Interviewer: The target is ribosomal-protein-alanine N-acetyltransferase from Parendozoicomonas haliclonae, possibly a single domain of it.

Target sequence: MHLDNLPGDYNSPEDIQEKIKTNEFIDNEKHVAVVACSQDRVIGFLLGNIWERKSWILQNRSIANIIDLAVEEEFQGNGIGKKLLTEFEQQVKSIGVEEIWVEIYAFNERAVAFYQSCGIKPLIHIGQKKL

Starting minibinder: MKLYRLTQTEDAIILTDDDGQRFVLVEFLPDGTPRPVPPSPGPSPIGRRLQRAVAPSPTLEGILAELARD

Modelled complex:
């Protein structure tokens, strides 16, 4: 059933399909995700967004930021996280992104070790002091 | 295990399956209003599951949150 509540004044389905065929939508990507599936069950995903860093001194750069990476507990330890990240890297690199960022709480030793094993190096240290 | 790509643009949320075929899951009207797209012939079983996940919240984050409930 076609859920068409707004007559005629939106992008037509044919226009969107043509953009998909020509990969034109890549230049307008704002969020991307990779989903891992075993037989028809989703067992993990990586969610990211793409944003531009603008500088009046330096050239603009697109950055892919990892928002969330999750693998179902029973499937952890099988390299799925690395496969998700590798696919995400290929996807964002194909549209011209040159760097990936992720925020990792320092106390999360497992996440730190995982991302380091994937070649992600520390960029900034954010210190905290509770009063 | 198979990997699927989801992308969200100003115009749509799009699934790219393992074979590289693309399916629209959500269309966005010019004012930003989301319109879920009914399943068409051809999307995989996982594509149909993702389309059903759209109804609660038609954003990538919402779709993934719905999938994580299982």
């Amino acid at each position: 059933m076609h859920l068409d509540n707004l007559p005629g004044d939106y992008n037509s389905p044919e226009d969107i399909q043509e953009k998909i065929k020509t990969n034109e939508f890549i230049d307008n990507e704002k969020h991307v995700a990779v989903v891992a599936c075993s037989q028809d069950r989703v067992i993990g995903f990586l969610l990211g967004n793409i944003w531009e860093r603008k500088s009046w001194i330096l050239q603009n750069r697109s950055i892919a930021n990892i928002i969330d990476l999750a693998v179902e507990e029973e499937f952890q330890g099988n390299g799925i996280g690395k496969k998700l990240l590798t696919e995400f890297e290929q996807q964002v690199k194909s549209i011209g992104v040159e760097e990936i960022w992720v925020e990792i709480y320092a106390f999360n030793e497992r996440a730190v070790a995982f991302y380091q094993s994937c070649g992600i190096k520390p960029l900034i240290h954010i210190g905290q002091k509770k009063l | 295990m198979k990997l699927y790509r989801l992308t969200q643009t100003e115009d749509a949320i799009i699934l790219t399956d393992d074979d590289g075929q693309r399916f629209v899951l959500v269309e966005f009207l010019p004012d930003g209003t989301p319109r879920p797209v009914p399943p068409s012939p051809g999307p995989s079983p996982i594509g149909r599951r993702l389309q059903r996940a759209v109804a609660p919240s038609p954003t990538l984050e919402g779709i993934l949150a719905e999938l994580a409930r299982d």

Designer: Every structure and binding effect here is computed, not measured.

Interviewer: The first step changes binder glutamine 8 to histidine and proline 30 to aspartate. What happens?

Designer: Gln8 pairs backbones with target His31; Pro30 has no stable contact. Predicted affinity is unchanged, so the parent sequence stays. His8 keeps the hydrogen bond and leans against His31, apparently adding little.

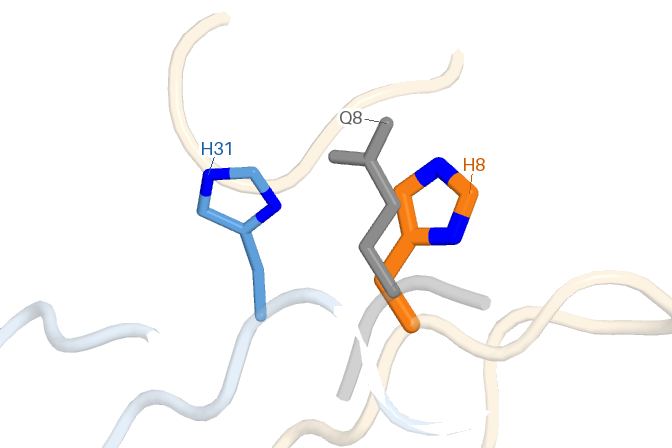
Glutamine 8 to histidine near target His31, with the old side chain gray, the new orange and the target blue. Here and below, any dashes link polar atoms that lie close in one sampled model; some don't hold up in repeat predictions, and the text doesn't count them.

Interviewer: And leucine 6 to isoleucine?

Designer: Leu6, in the binder's first strand, touches target Ala33 and bonds to its backbone. The substitution is predicted to be tolerated, but is not kept. Ile6 retains the bond and touches target Val35 instead, probably an even trade.

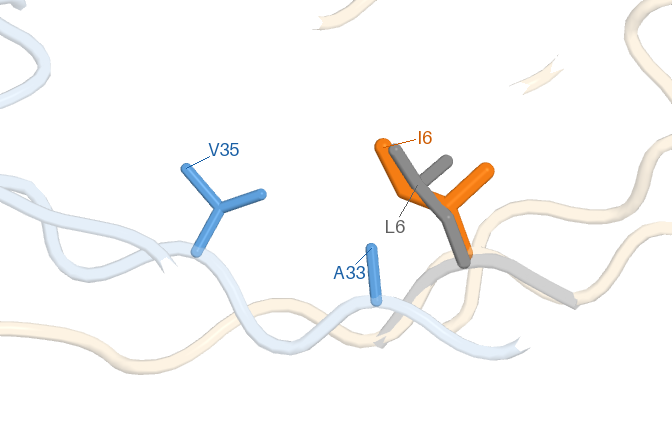
Leucine 6 to isoleucine, with target Ala33 and Val35.

Interviewer: Lysine 2 to leucine, with aspartate 11 to arginine?

Designer: Lys2 pairs backbones with target Cys37, while loop residue Asp11 has no regular partner. The predicted effect is neutral, and neither is retained. The pairing survives, and Arg11 forms a salt bridge to target Glu24 without evident benefit.

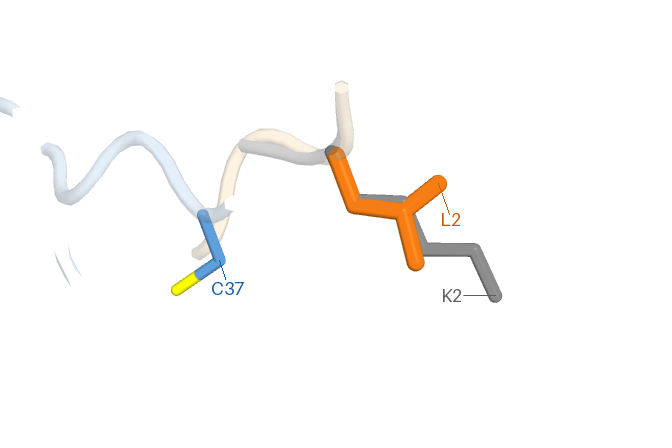
Lysine 2 to leucine beside target Cys37.

Interviewer: What about glutamate 61 to arginine?

Designer: Glu61, on the second helix, grazes target Leu47. Predicted affinity holds level, leaving the parent sequence in place. Arg61 rests against Leu47 and binder Thr9 meets target Lys30, seemingly minor additions.

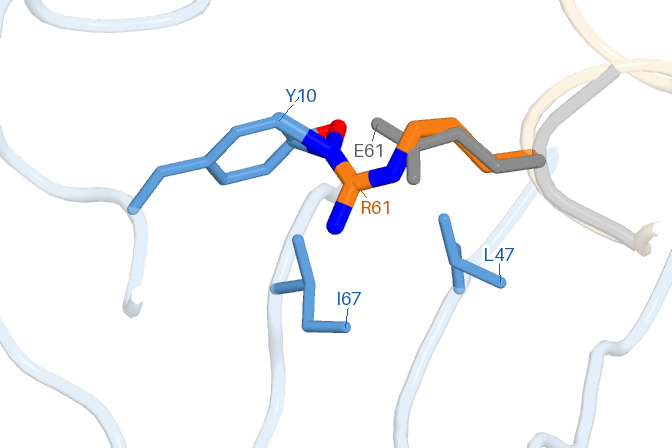
Glutamate 61 to arginine, with target Tyr10, Leu47 and Ile67.

Interviewer: Phenylalanine 28 to tyrosine, plus proline 30 to aspartate?

Designer: Neither residue consistently touches the target. The pair is predicted to be tolerated, without being adopted. Their replacements also stay off the interface, which probably explains it.

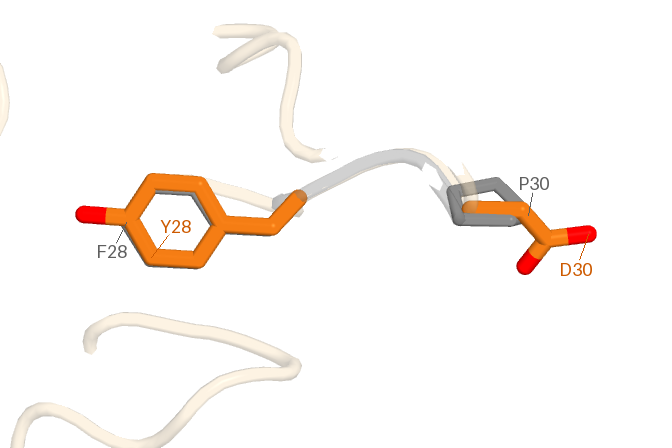
Phenylalanine 28 to tyrosine and proline 30 to aspartate.

Interviewer: Leucine 3 to lysine and arginine 5 to lysine?

Designer: Leu3 lies against target Val34, Ala36 and Glu87; Arg5 forms a salt bridge with Glu87 and touches target Gln91. Predicted affinity decreases sharply, and both are discarded. The binder can no longer be placed reliably. Burying charge at position 3 is a plausible cause, though neither substitution is isolated.

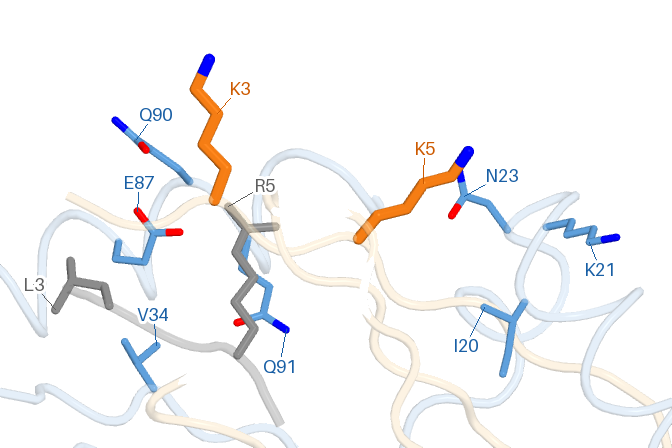
Leucine 3 to lysine and arginine 5 to lysine, overlaid on the parent's pose near target Val34, Glu87 and Gln91.

Interviewer: Methionine 1 to leucine, with valine 24 to asparagine?

Designer: Met1 nestles among target Ala36, Ile43, Ile80 and Lys83; Val24 has no lasting contact. Predicted binding is about the same, so the parent sequence stands. Leu1 reaches only Ala36 and Lys83, suggesting the isoleucine contacts are dispensable.

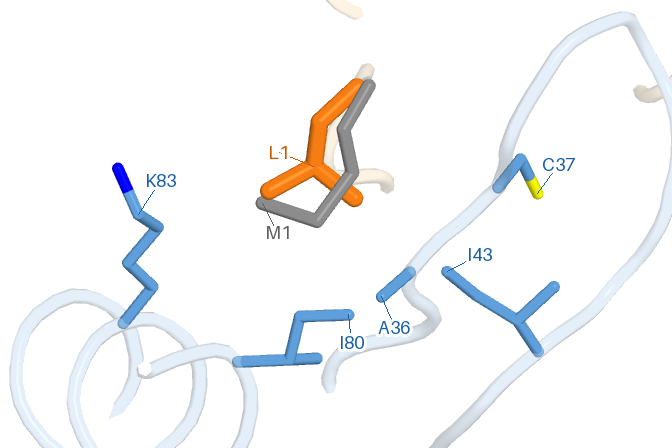
Methionine 1 to leucine among target Ala36, Ile43, Ile80 and Lys83.

Interviewer: How does arginine 5 to valine fare?

Designer: Arg5 holds that salt bridge to target Glu87, beside Gln91. The substitution is predicted to improve binding and enters the parent sequence. Val5 touches both residues, and binder Thr9 gains target Lys30. Valine favors strand geometry, which may outweigh losing the charge pair.

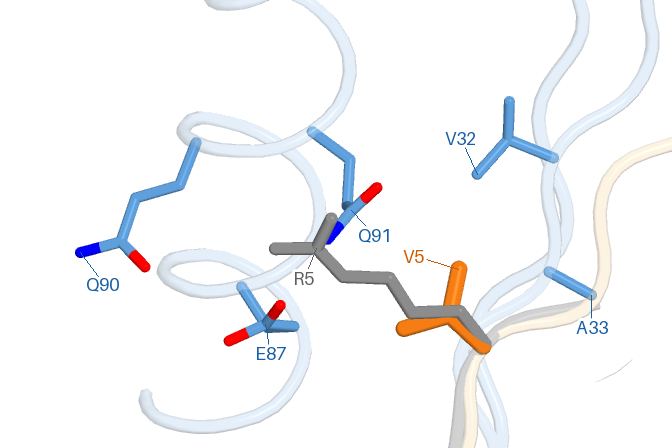
Arginine 5 to valine, with target Glu87 and Gln91.

Interviewer: Tyrosine 4 to lysine, together with leucine 60 to tyrosine?

Designer: Tyr4 pairs backbones with target Val35 and touches Cys37. Leu60 covers target His31, Val32, Ala33 and Leu47. The predicted effect is negative, so both are dropped. The binder sits differently, Lys4 disengages, and Tyr60 keeps only His31 and Leu47. Either substitution could be responsible.

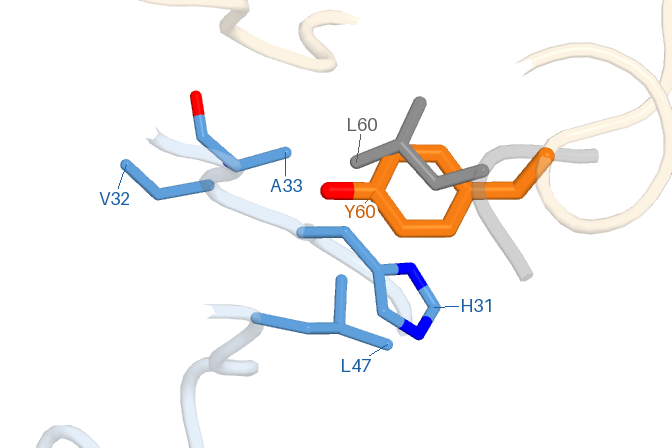
Leucine 60 to tyrosine, with target His31, Val32, Ala33 and Leu47.

Interviewer: Lysine 2 to phenylalanine and glutamine 8 to tyrosine?

Designer: These positions bond to the backbone of target Cys37 and His31, respectively. The pair is predicted to impair binding and is set aside. Both bonds persist, but binder Leu60 loses target Val32 and Ala33, and binder Glu61 loses target Leu47. The added bulk may displace the second helix.

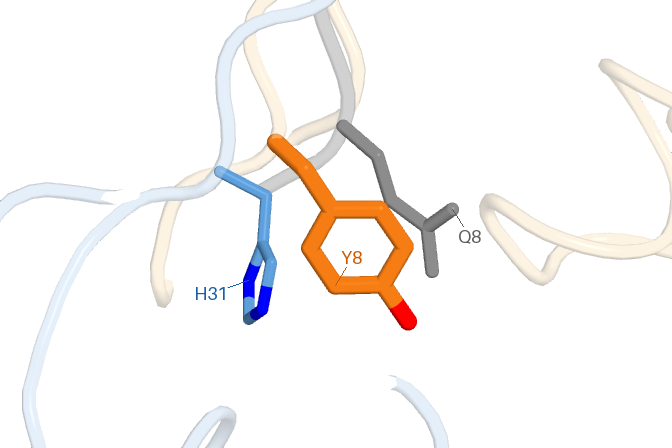
Glutamine 8 to tyrosine beside target His31.

Interviewer: Leucine 6 to isoleucine, now with leucine 60 to phenylalanine?

Designer: Leu6 bonds to target Ala33, and Leu60 covers the target patch of His31, Val32, Ala33 and Leu47. Predicted affinity increases, and both carry forward. Those contacts remain. Binder Gln8, Ile46 and Asp70 add contacts with target His31, Asp40 and Val42, respectively, while some others lapse. Since Ile6 alone is neutral in the earlier parent, the likelier contributor is Phe60, whose ring may fill the patch better.

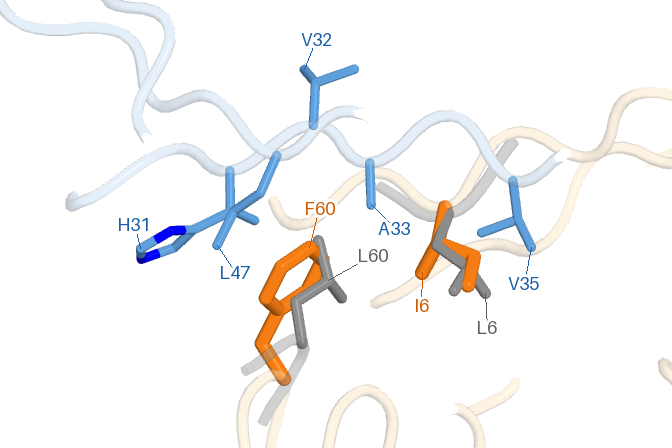
Leucine 60 to phenylalanine and leucine 6 to isoleucine, with target His31, Val32, Ala33, Val35 and Leu47.

Interviewer: Threonine 7 to valine, plus isoleucine 46 to threonine?

Designer: Thr7 brushes target His31 and Val32; Ile46, on the first helix, meets target Cys37 and Asp40. This step is predicted to be very damaging and is rejected. Val7 settles against Val32, but Thr46 disengages, and binder Gln8, Pro45 and Leu64 lose packing. A smaller, polar residue at 46 may loosen that helix's hold, though Val7 could contribute.

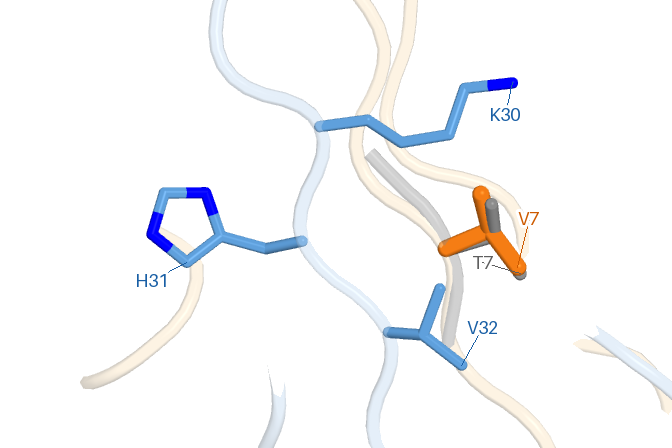
Threonine 7 to valine, with target Lys30, His31 and Val32.

Interviewer: What does tyrosine 4 to lysine do alone?

Designer: Tyr4 still bonds to target Val35 and touches Cys37. Predicted affinity decreases greatly, so tyrosine stays. Lys4 again loses contact and the binding arrangement changes, suggesting that this nonpolar spot accommodates lysine poorly.

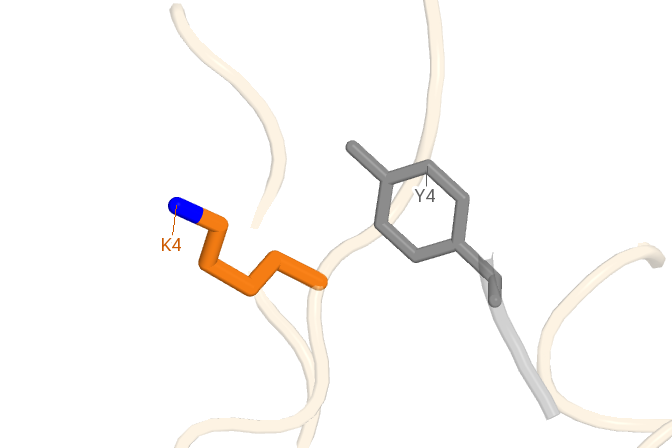
Tyrosine 4 to lysine in the binder.

Interviewer: Proline 45 to methionine and phenylalanine 60 to lysine?

Designer: Pro45 touches target Asp40, and Phe60 occupies the patch around target Leu47. The predicted effect is strongly negative; neither is kept. The binder shifts, Met45 finds no stable partner, and Lys60 turns to target Gly8 and Asp68. Lysine probably suits the largely nonpolar patch badly, but losing proline may also matter.

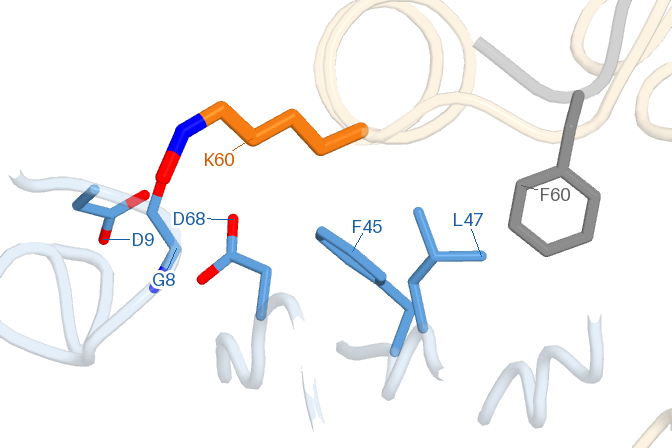
Phenylalanine 60 to lysine, with target Gly8, Leu47 and Asp68.

Interviewer: Tyrosine 4 to valine, with proline 56 to lysine?

Designer: Tyr4 engages target Val35 and Cys37, whereas Pro56 has no steady partner. The pair is predicted to be advantageous and joins the parent sequence. Val4 keeps the backbone bond and packs against Val35, while Lys56 stays off the interface. Binder Ile6, Pro45 and Arg49 gain contacts with target Ala33, Gln39 and Asp40, respectively. Valine may seat the strand better, although its effect cannot be separated from that of Lys56.

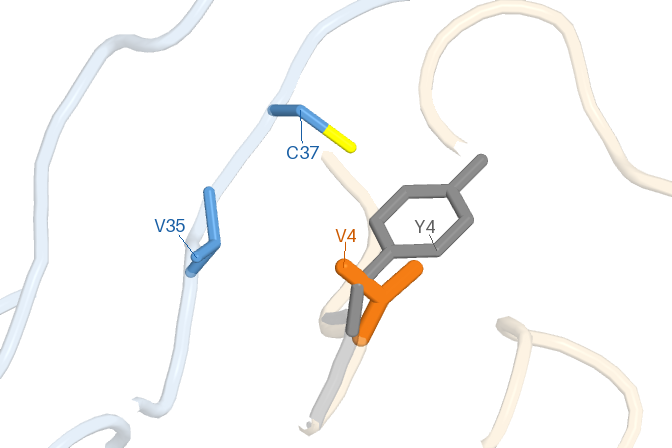
Tyrosine 4 to valine, with target Val35 and Cys37.

Interviewer: Aspartate 31 to glutamate and leucine 67 to methionine?

Designer: Asp31 sits in a loop without stable target contact; Leu67 touches target Val35 and Val42. This is predicted to impair binding severely and is dropped. Met67 keeps both partners, Glu31 gains none, and binder Ile6 loses packing against target Ala33. The contacts do not explain so large a loss.

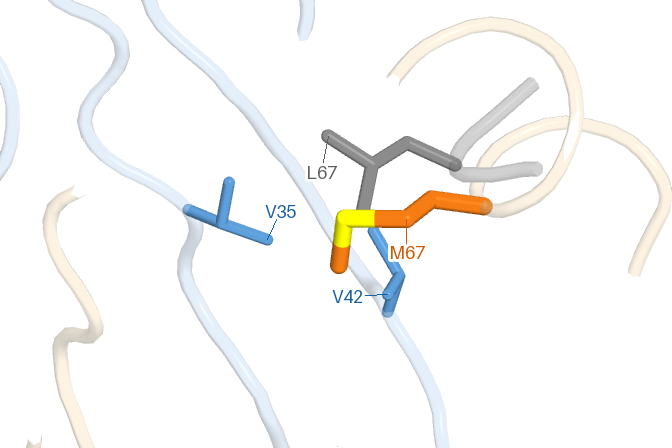
Leucine 67 to methionine, with target Val35 and Val42.

Interviewer: Arginine 69 to lysine?

Designer: Arg69, on the second helix, has no persistent target contact. The predicted effect is neutral, and arginine stays. Lys69 keeps the charge and likewise lacks a partner, the likely reason.

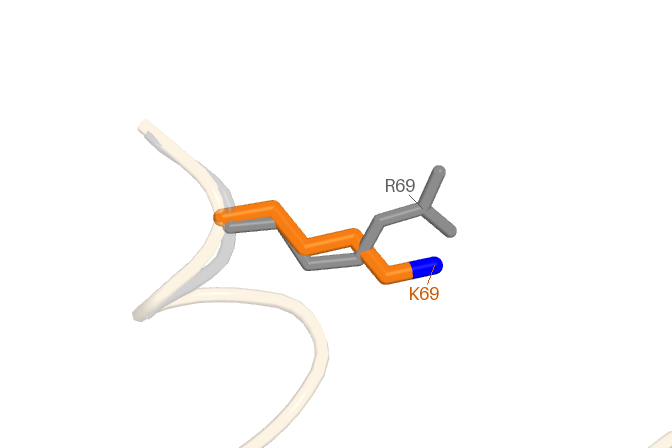
Arginine 69 to lysine in the binder.

Interviewer: Lysine 2 to glutamate, with valine 5 to isoleucine?

Designer: Lys2 pairs backbones with target Cys37, and Val5 touches target Glu87 and Gln91. Predicted affinity decreases steeply, so neither is adopted. The binder repositions: Glu2 loses the backbone bond, and Ile5 meets target Ala36, Lys83 and Glu87. Negative charge near an acidic target, or extra bulk at position 5, might upset the strand pairing.

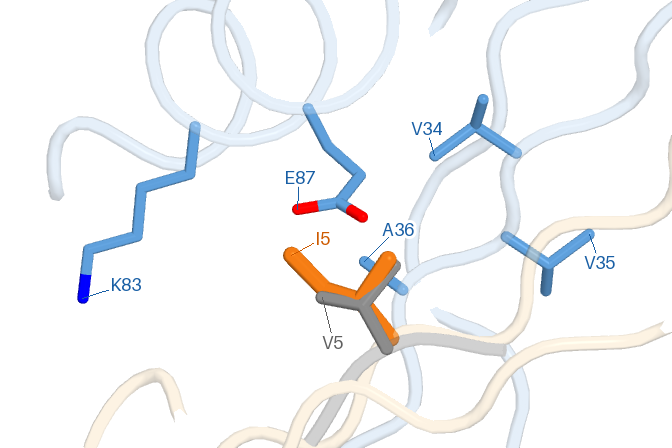
Valine 5 to isoleucine, with target Ala36, Lys83 and Glu87.

Interviewer: Which design is best overall?

Designer: The one combining tyrosine 4 to valine, arginine 5 to valine, leucine 6 to isoleucine, proline 56 to lysine and leucine 60 to phenylalanine. Its predicted binding is far better than the starting design's, and its interface is modelled confidently.

Its sequence: MKLVVITQTEDAIILTDDDGQRFVLVEFLPDGTPRPVPPSPGPSPIGRRLQRAVAKSPTFEGILAELARD

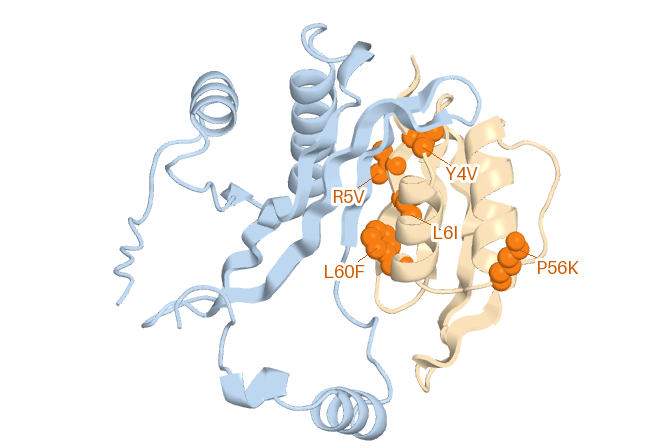
The whole final complex, with the target pale blue, the binder pale orange and substituted side chains as orange spheres.

Interviewer: What does this target want from a binder?

Designer: The predictions favor a strand whose positions 2, 4, 6 and 8 pair backbones with target Cys37, Val35, Ala33 and His31. Nonpolar side chains suit much of that stretch: methionine or leucine at 1, leucine at 3, valine at 4 and 5, and leucine or isoleucine at 6.

On the binder's helices, they favor Pro45 and Ile46 near target Asp40, Phe60 against target His31 and Leu47, Leu64 on that same leucine, and Leu67 against target Val35 and Val42. The salt bridges seen here show no advantage.

They argue against lysine at 4 most directly. With less certainty, because the substitutions come in pairs, they also disfavor lysine at 3 or 60, threonine at 46, methionine at 67, glutamate at 2 with isoleucine at 5, and large aromatics at 2 and 8 together.